# Side-chain substitutions in a minibinder against an NADPH-dependent FMN reductase

The target was an NADPH-dependent FMN reductase from Actinomycetes, or possibly one domain of it: MSKLLIVHHTVSPATSEILDAAKSAFDLEELSDVEVIARPALVASAIDTLEADGVVLLTPVNIGYLSGAMKHYFDQIYYPCLDATKKLPFAAVLHSNLDASGALRALDAITTGMEWTQVAEPLLVTGAIDAGVREQITELAGTVGAYAAGLID

The starting design was a 63-residue minibinder: SNKYGFDDEAEYKMFIKLFKEDPPKFFKLYDQMEQLAEENPGLSPAELLSLFIDTYPEYKEYL

In silico complex, binder last:
């Protein structure tokens, strides 16, 4: 059974809606054999990451920078995972009321150094989570899930 | 000002190089840049990077 890890920093109604939208991707019958493991970024471990067949990153942005929780996750897991998670499929949703480009550059530098594979464009969300944004989040998470399940390459 | 003439991609290239070569130092650099940005609002990425290198010249080798 394929495992899809969601690493999230949920601190607001908007980030809670982002998490719910990402989880709902796996209500699809085509993805029903994917086990979804949702972990707060402060709790997600190297073991969670080593066992994952795909990773979805859900985080707010702190004044143009990655949240402290998401930075902590990568600081904890990079060394144990560096050689063992090459080509791990991933995608990210960033929620910000301001420019998120700095956070995205840092995330891209880290995931590039870990040789993870970006399988969907990062989704930069500003403000409220409307139905269109929810659909984009669900589609992003489902894409990572499909790569994790070996349904697409 | 942009004392060193950095382009808009200089920060990203430094992040790529530093994380590949020394991840613990990358996380330290990232915290230092975040703090400097908070102390100096309104700088462009190139201006912030110039100030950063003046403040922490040890990172110049990753450019």
């Amino acid at each position: 059974m394929s495992k899809l890890l969601i690493v999230h920093h949920t601190v607001s109604p908007a980030t809670s809606e982002i998490l719910d939208a990402a989880k709902s991707a796996f209500d699809l019958e085509e993805l029903s054999d994917v086990e979804v493991i949702a972990r707060p970024a402060l709790v997600a471990s190297a073991i969670d990451t080593l066992e994952a067949d795909g990773v979805v990153l859900l985080t707010p942005v702190n004044i143009g920078y990655l949240s402290g929780a998401m930075k902590h996750y990568f600081d904890q897991i990079y060394y144990p995972c560096l050689d063992a998670t090459k080509k791990l499929p991933f995608a990210a949703v960033l929620h910000s009321n301001l420019d998120a480009s700095g956070a995205l550059r840092a995330l891209d530098a880290i995931t590039t150094g870990m040789e993870w594979t970006q399988v969907a464009e990062p989704l930069l969300v500003t403000g409220a989570i409307d139905a269109g944004v929810r659909e984009q989040i669900t589609e992003l998470a489902g894409t990572v899930g499909a790569y994790a399940a070996g349904l697409i390459d | 000002s942009n004392k060193y003439g950095f382009d808009d991609e200089a920060e990203y290239k430094m992040f790529i190089k530093l994380f590949k070569e020394d991840p613990p130092k990358f996380f330290k650099l990232y915290d230092q840049m975040e703090q400097l940005a908070e102390e100096n609002p309104g700088l462009s990425p190139a201006e912030l990077l110039s100030l950063f290198i003046d403040t922490y010249p040890e990172y110049k080798e990753y450019l």

The site combined target helices with a loop bearing N62, Y65 and L66. Target residues F74, Y78, A106, A109, I110, G113 and M114 offered a largely nonpolar surface, while K71, D75, R105 and D108 supplied charge. The binder's first helix lay along the target stretch from R105 to M114, and its second ran from target Y78 to the loop.

All structures and outcomes described here were computed from models of the interface, and none was measured. Each mutant was built from, and compared with, the best design up to that point, called the reference.

## F15→I + Y30→R

The calculation strongly disfavored F15→I + Y30→R. In the reference, binder F15 in helix 1 covered target A106, while binder Y30 in helix 2 lay against target Y65, L66, K71 and A106 and hydrogen-bonded to the L66 backbone. The mutant could not be placed reliably on the target. Losing both rings around a small nonpolar residue was a plausible cause, although their effects were not separated.

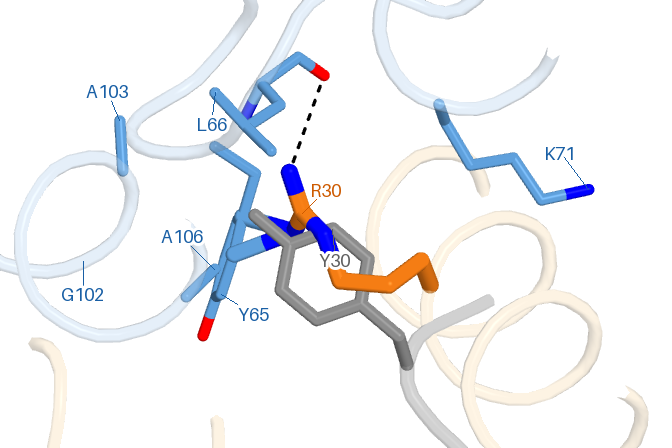
Binder Y30→R, with the old side chain in gray, the new one in orange and target residues, including Y65, L66, K71 and A106, in blue. Dashes in these pictures mark polar contacts in a single prediction; the text counts only contacts that most of the models share.

## E11→K

E11→K was predicted to destabilize the complex severely. The glutamate, on binder helix 1, had formed a salt bridge with target R105, and with lysine no dependable binding mode emerged. The charge reversal probably turned attraction into repulsion.

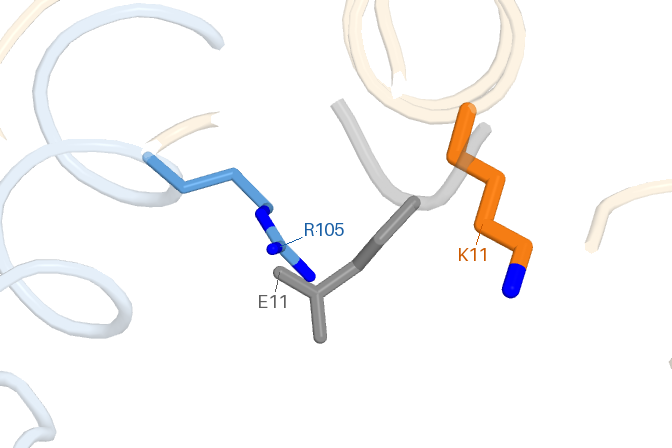
Binder E11→K opposite target R105.

## D8→E

D8→E was favored by the calculation, and this mutant became the reference. Neither aspartate nor glutamate at this position in binder helix 1 touched the target consistently. The mutation kept the negative charge and lengthened its reach, but the contacts did not explain the gain.

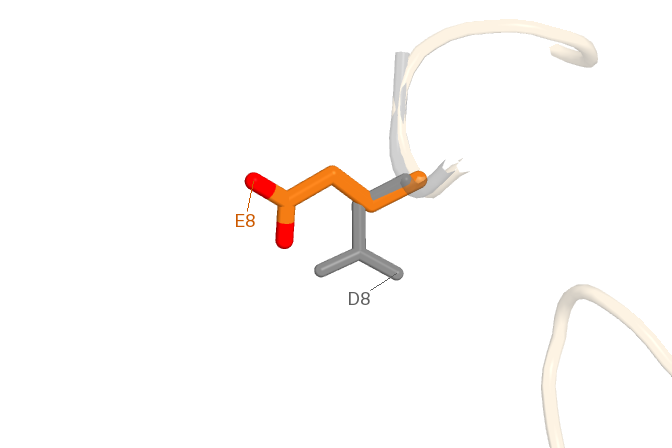
Binder D8→E, with no target residue close enough to be shown.

## F15→E

A large destabilization was predicted for F15→E. The binder's ring had rested on target A106, and the mutant had no well-defined position on the target. An alanine methyl group offers nothing to compensate a carboxylate for lost water, which suggested that this position needed a nonpolar side chain.

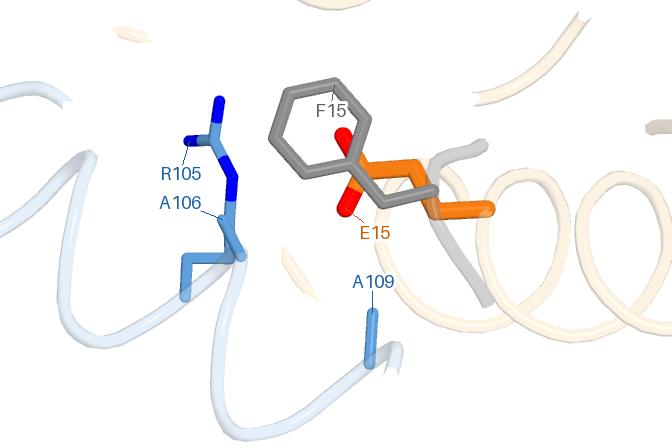
Binder F15→E beside target R105, A106 and A109.

## F27→Q + L48→E

Together, F27→Q + L48→E were heavily disfavored by the calculation. Binder F27 in helix 2 had nestled among target K71, F74, D75 and Y78, whereas binder L48 in helix 3 only grazed target Y65. The modelled arrangement of the mutant was uncertain. The more extensive packing of F27 made its loss the likelier cause, but the new charge at position 48 could have contributed.

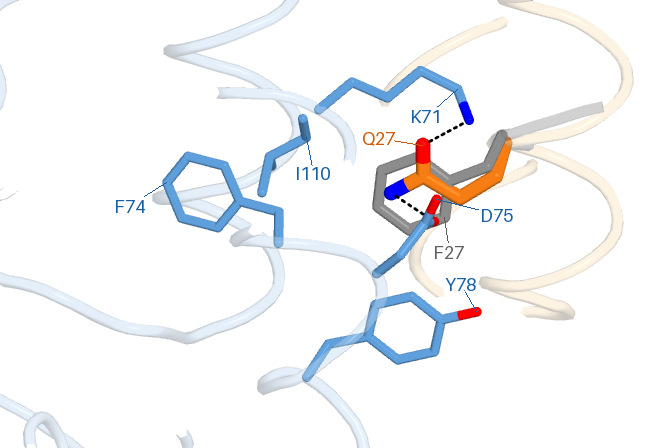
Binder F27→Q among target K71, F74, D75, Y78 and I110.

## Y12→G + I16→A

Y12→G + I16→A left the predicted stability essentially unchanged and was not carried forward. In helix 1, binder Y12 had packed against target R105, D108 and A109 and hydrogen-bonded to D108, and binder I16 had met target A109 and T112. The small replacements merely brushed R105 and A109, respectively. New contacts may have offset the loss: binder E11 hydrogen-bonded to target Y65, binder F15 reached target R105, and binder E38 met target I63.

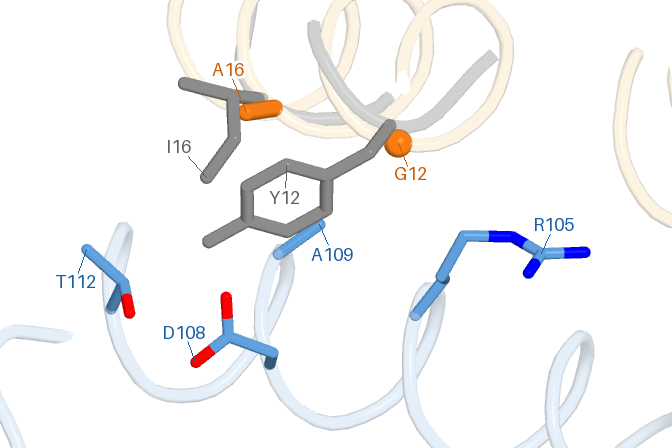
Binder Y12→G + I16→A opposite target R105, D108, A109 and T112.

## Y12→S

Y12→S was predicted to destabilize the complex. Serine kept only a glancing contact with target R105 in place of the tyrosine's packing and hydrogen bond. Binder E11 and F15 gained packing on target R105, as did binder F26 on target A106, but binder F27 left target K71. Because glycine had been tolerated here alongside I16→A, loss of the ring was an incomplete explanation; how the remaining interface settled may have mattered too.

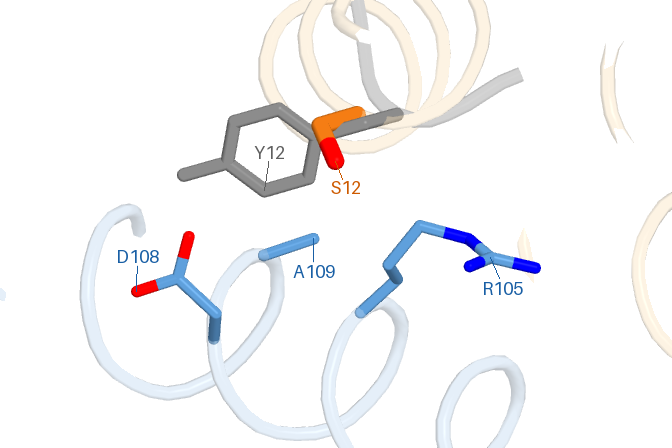
Binder Y12→S near target R105, D108 and A109.

## Y30→F

The calculation disfavored Y30→F. Phenylalanine still lay against target Y65 and A106 and also touched K71, but it lost both the packing on target L66 and the hydrogen bond to its backbone. Binder E34 and A37 also left target Y65, and binder Y12 left target A109. New polar links, from binder E8 to target R105 and binder E11 to target Y65, did not compensate. The tyrosine hydroxyl therefore seemed to help hold helix 2 against the loop.

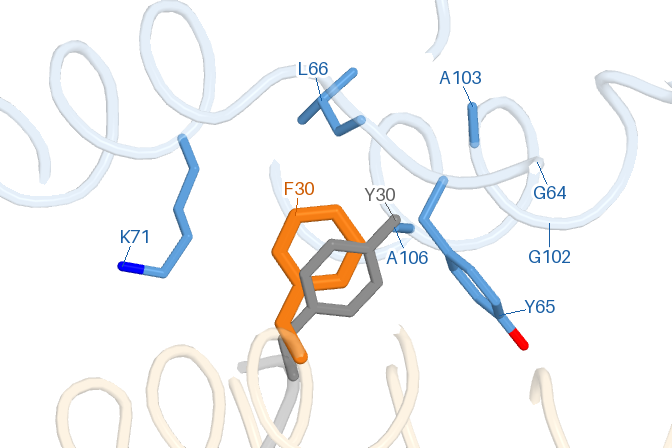
Binder Y30→F with surrounding target residues, including Y65, L66, K71 and A106.

## I16→K + F52→L

I16→K + F52→L was predicted to stabilize the complex, and both mutations joined D8→E in the reference. Binder K16 kept the isoleucine's contact with target A109, as the hydrocarbon stem of lysine allows, but not that with target T112. Position 52, in binder helix 3, had no persistent target contact before or after. Meanwhile, binder E8 gained packing and a salt bridge with target R105. That pairing may have supplied the benefit, which could not be assigned to either mutation alone.

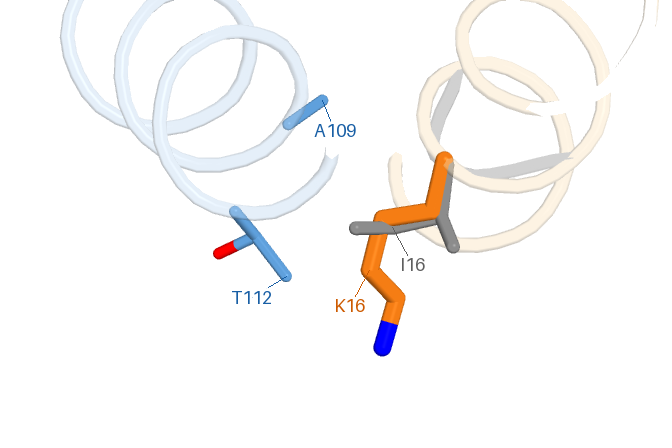
Binder I16→K next to target A109 and T112.

## L48→Y

The calculation was indifferent to L48→Y, so the reference kept leucine. Both side chains only skimmed target Y65 from binder helix 3. The added ring found no substantial packing, consistent with a position on the edge of the interface.

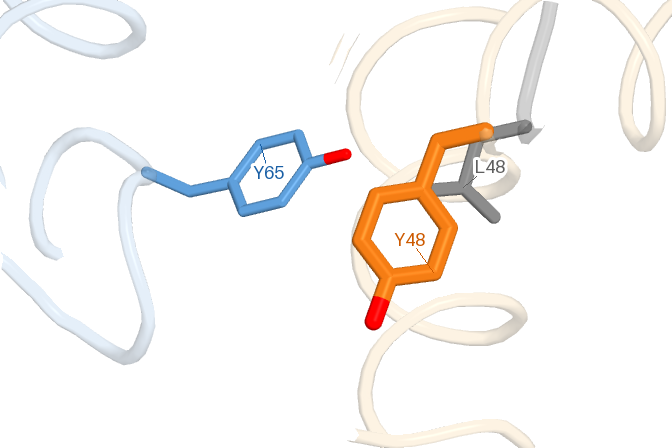
Binder L48→Y near target Y65.

## E34→A

Destabilization was predicted for E34→A. The glutamate in binder helix 2 had hydrogen-bonded to target N62 and lain against target Y65, whereas alanine maintained neither contact. Binder D31 also lost its packing on target K71. A long polar side chain appeared useful for reaching the loop from here.

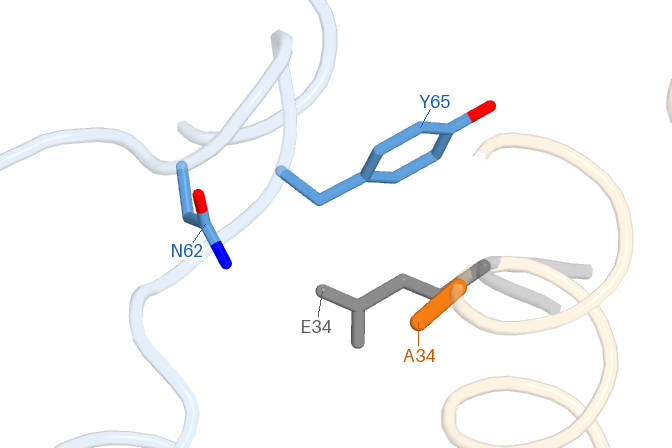
Binder E34→A with target N62 and Y65.

## F26→H

F26→H was strongly disfavored by the calculation. Histidine still touched target I110 from binder helix 2, as phenylalanine had, but other contacts along that helix gave way. Binder Y30 lost its hydrogen bond to target L66, and binder D31 and E34 lost their packing on target K71 and Y65, respectively. Binder E11 and F15 now engaged Y65. A polar ring probably suited the isoleucine surface poorly and altered how the binder sat.

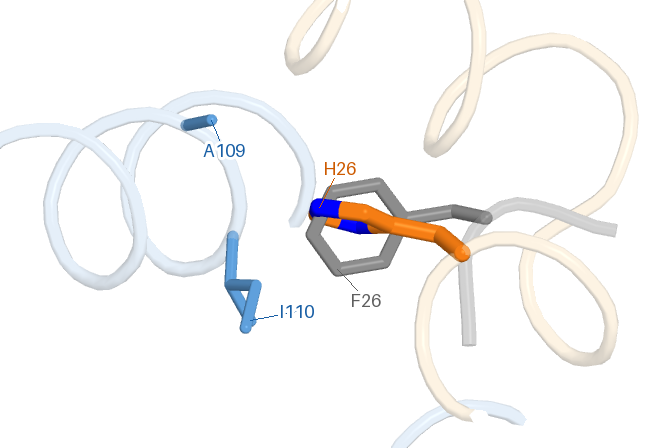
Binder F26→H facing target A109 and I110.

## P24→E

With P24→E, the complex was predicted to be less stable. Proline, near the start of binder helix 2, had rested against target Y78, which glutamate scarcely reached. Binder E34 also lost its packing on target Y65. The compact, nonpolar proline ring was presumably a better partner for tyrosine than a flexible, charged chain.

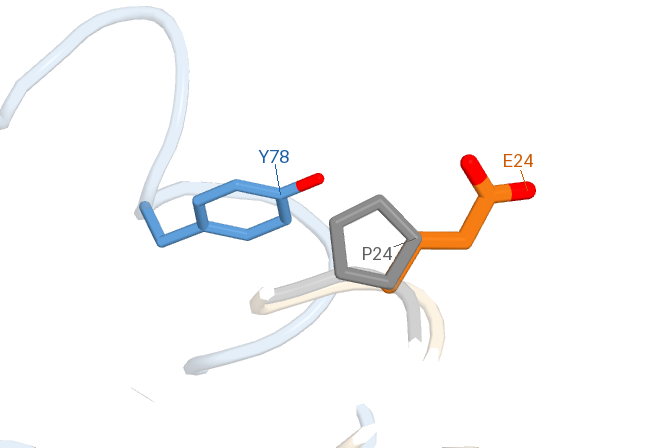
Binder P24→E beside target Y78.

## E8→K + D31→N

E8→K + D31→N was predicted to destabilize the complex greatly. Binder E8 and D31 had packed against and formed salt bridges with target R105 and K71, respectively. Afterward, binder K8 made only marginal contact with R105, and binder N31 held K71 by a hydrogen bond alone. Weaker charge complementarity was the likely cause, though each mutation's share remained unknown.

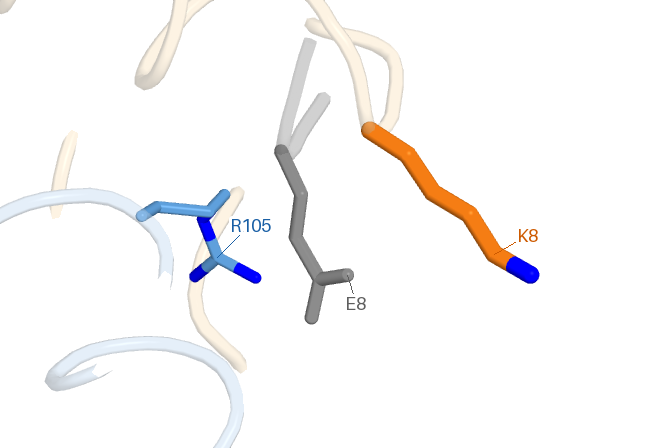
Binder E8→K alongside target R105.

## F27→H

The calculation disfavored F27→H by a wide margin. The binder's phenylalanine had contacted target K71, F74, D75 and Y78, and histidine yielded no trustworthy model of the complex. As with the earlier glutamine, a more polar side chain had replaced it, this time without a second mutation. The position appeared to need a large hydrophobic group, with aromatic character alone being insufficient.

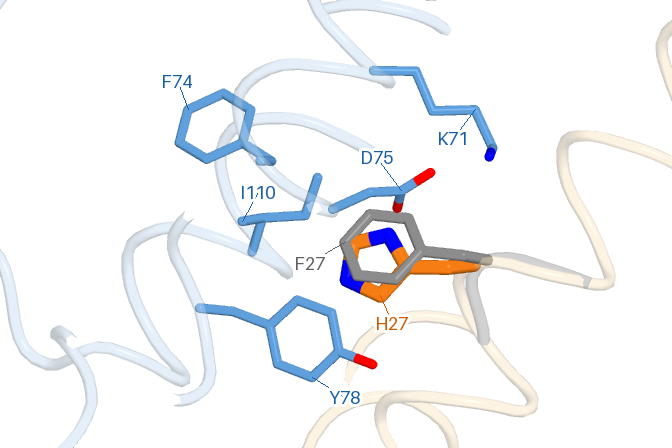
Binder F27→H amid target K71, F74, D75, Y78 and I110.

## A46→G

A46→G was predicted to stabilize the complex and was added to the reference. Neither residue at this position in binder helix 3 made a lasting contact with the target, and elsewhere binder Y12 lost its hydrogen bond to target D108. The contacts did not account for the improvement.

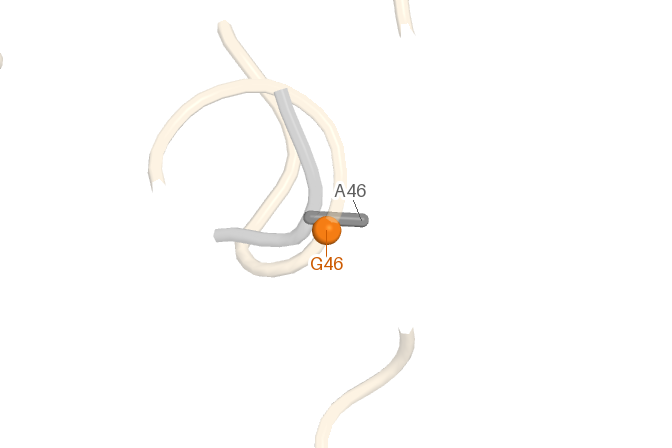
Binder A46→G, with no target residue near enough to be drawn.

## P23→R + Y30→E

P23→R + Y30→E was sharply disfavored by the calculation. Binder R23, in helix 2, kept the proline's contact with target Y78, reached target Y79, and formed a salt bridge and a backbone hydrogen bond with target D75. Binder E30, however, lost the tyrosine's hold on target L66 and only grazed Y65, K71 and A106. Despite some new contacts elsewhere, binder P24 and F27 parted from target Y78, and binder F19 from target M114. Given the result for Y30→F, losing the tyrosine was the likelier cause, but arginine was not tested alone.

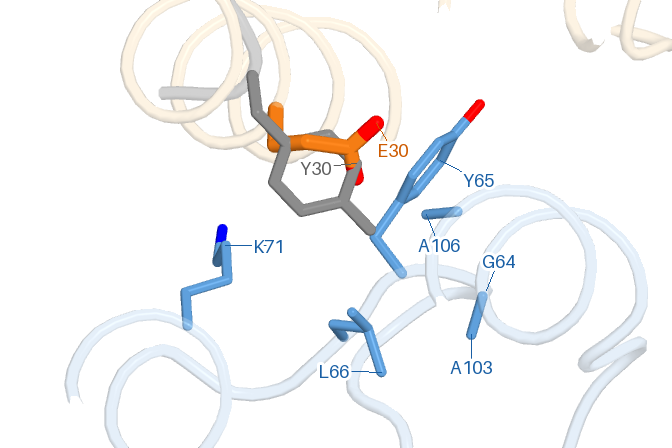
Binder Y30→E with neighboring target residues, including Y65, L66, K71 and A106.

## D8→E + I16→K + A46→G + F52→L

The best design overall carried D8→E + I16→K + A46→G + F52→L, and the calculation strongly favored it over the starting design. Its interface was predicted with confidence.

Its sequence was: SNKYGFDEEAEYKMFKKLFKEDPPKFFKLYDQMEQLAEENPGLSPGELLSLLIDTYPEYKEYL

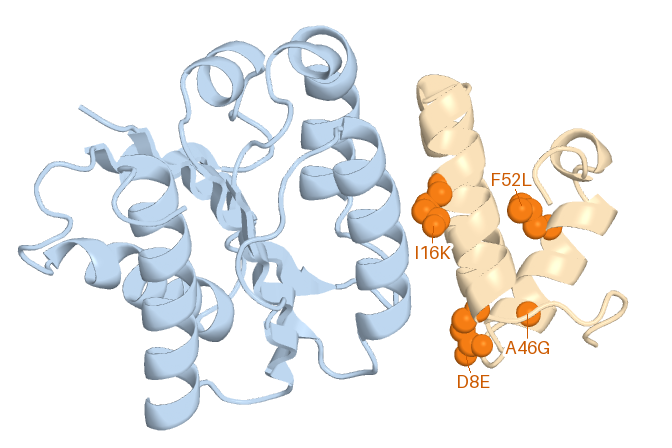
The final complex, with the target in pale blue, the binder in pale orange and the side chains that differ from the start as orange spheres.

The predictions favored a binder built around nonpolar rings, with F15 on target A106, F26 on target I110 and F27 against target F74 and Y78. Binder F19, which was never varied, extended this surface toward target G113 and M114, and proline was preferred to glutamate at binder position 24. At the target loop, the calculation favored binder Y30, whose hydroxyl could reach the L66 backbone, and the long side chain of binder E34. It also favored acidic binder residues facing the target's positive charges, at position 11 and probably 8 for R105, and probably at 31 for K71.

Binder positions 16, 46 and 52 accepted the substitutions tried, and position 48 accepted tyrosine, while the effect of shrinking Y12 varied between mutants. The changes to avoid, according to the predictions, were polar or charged replacements for the central rings, positive charge opposite target R105, and removal of the binder groups that reached the loop.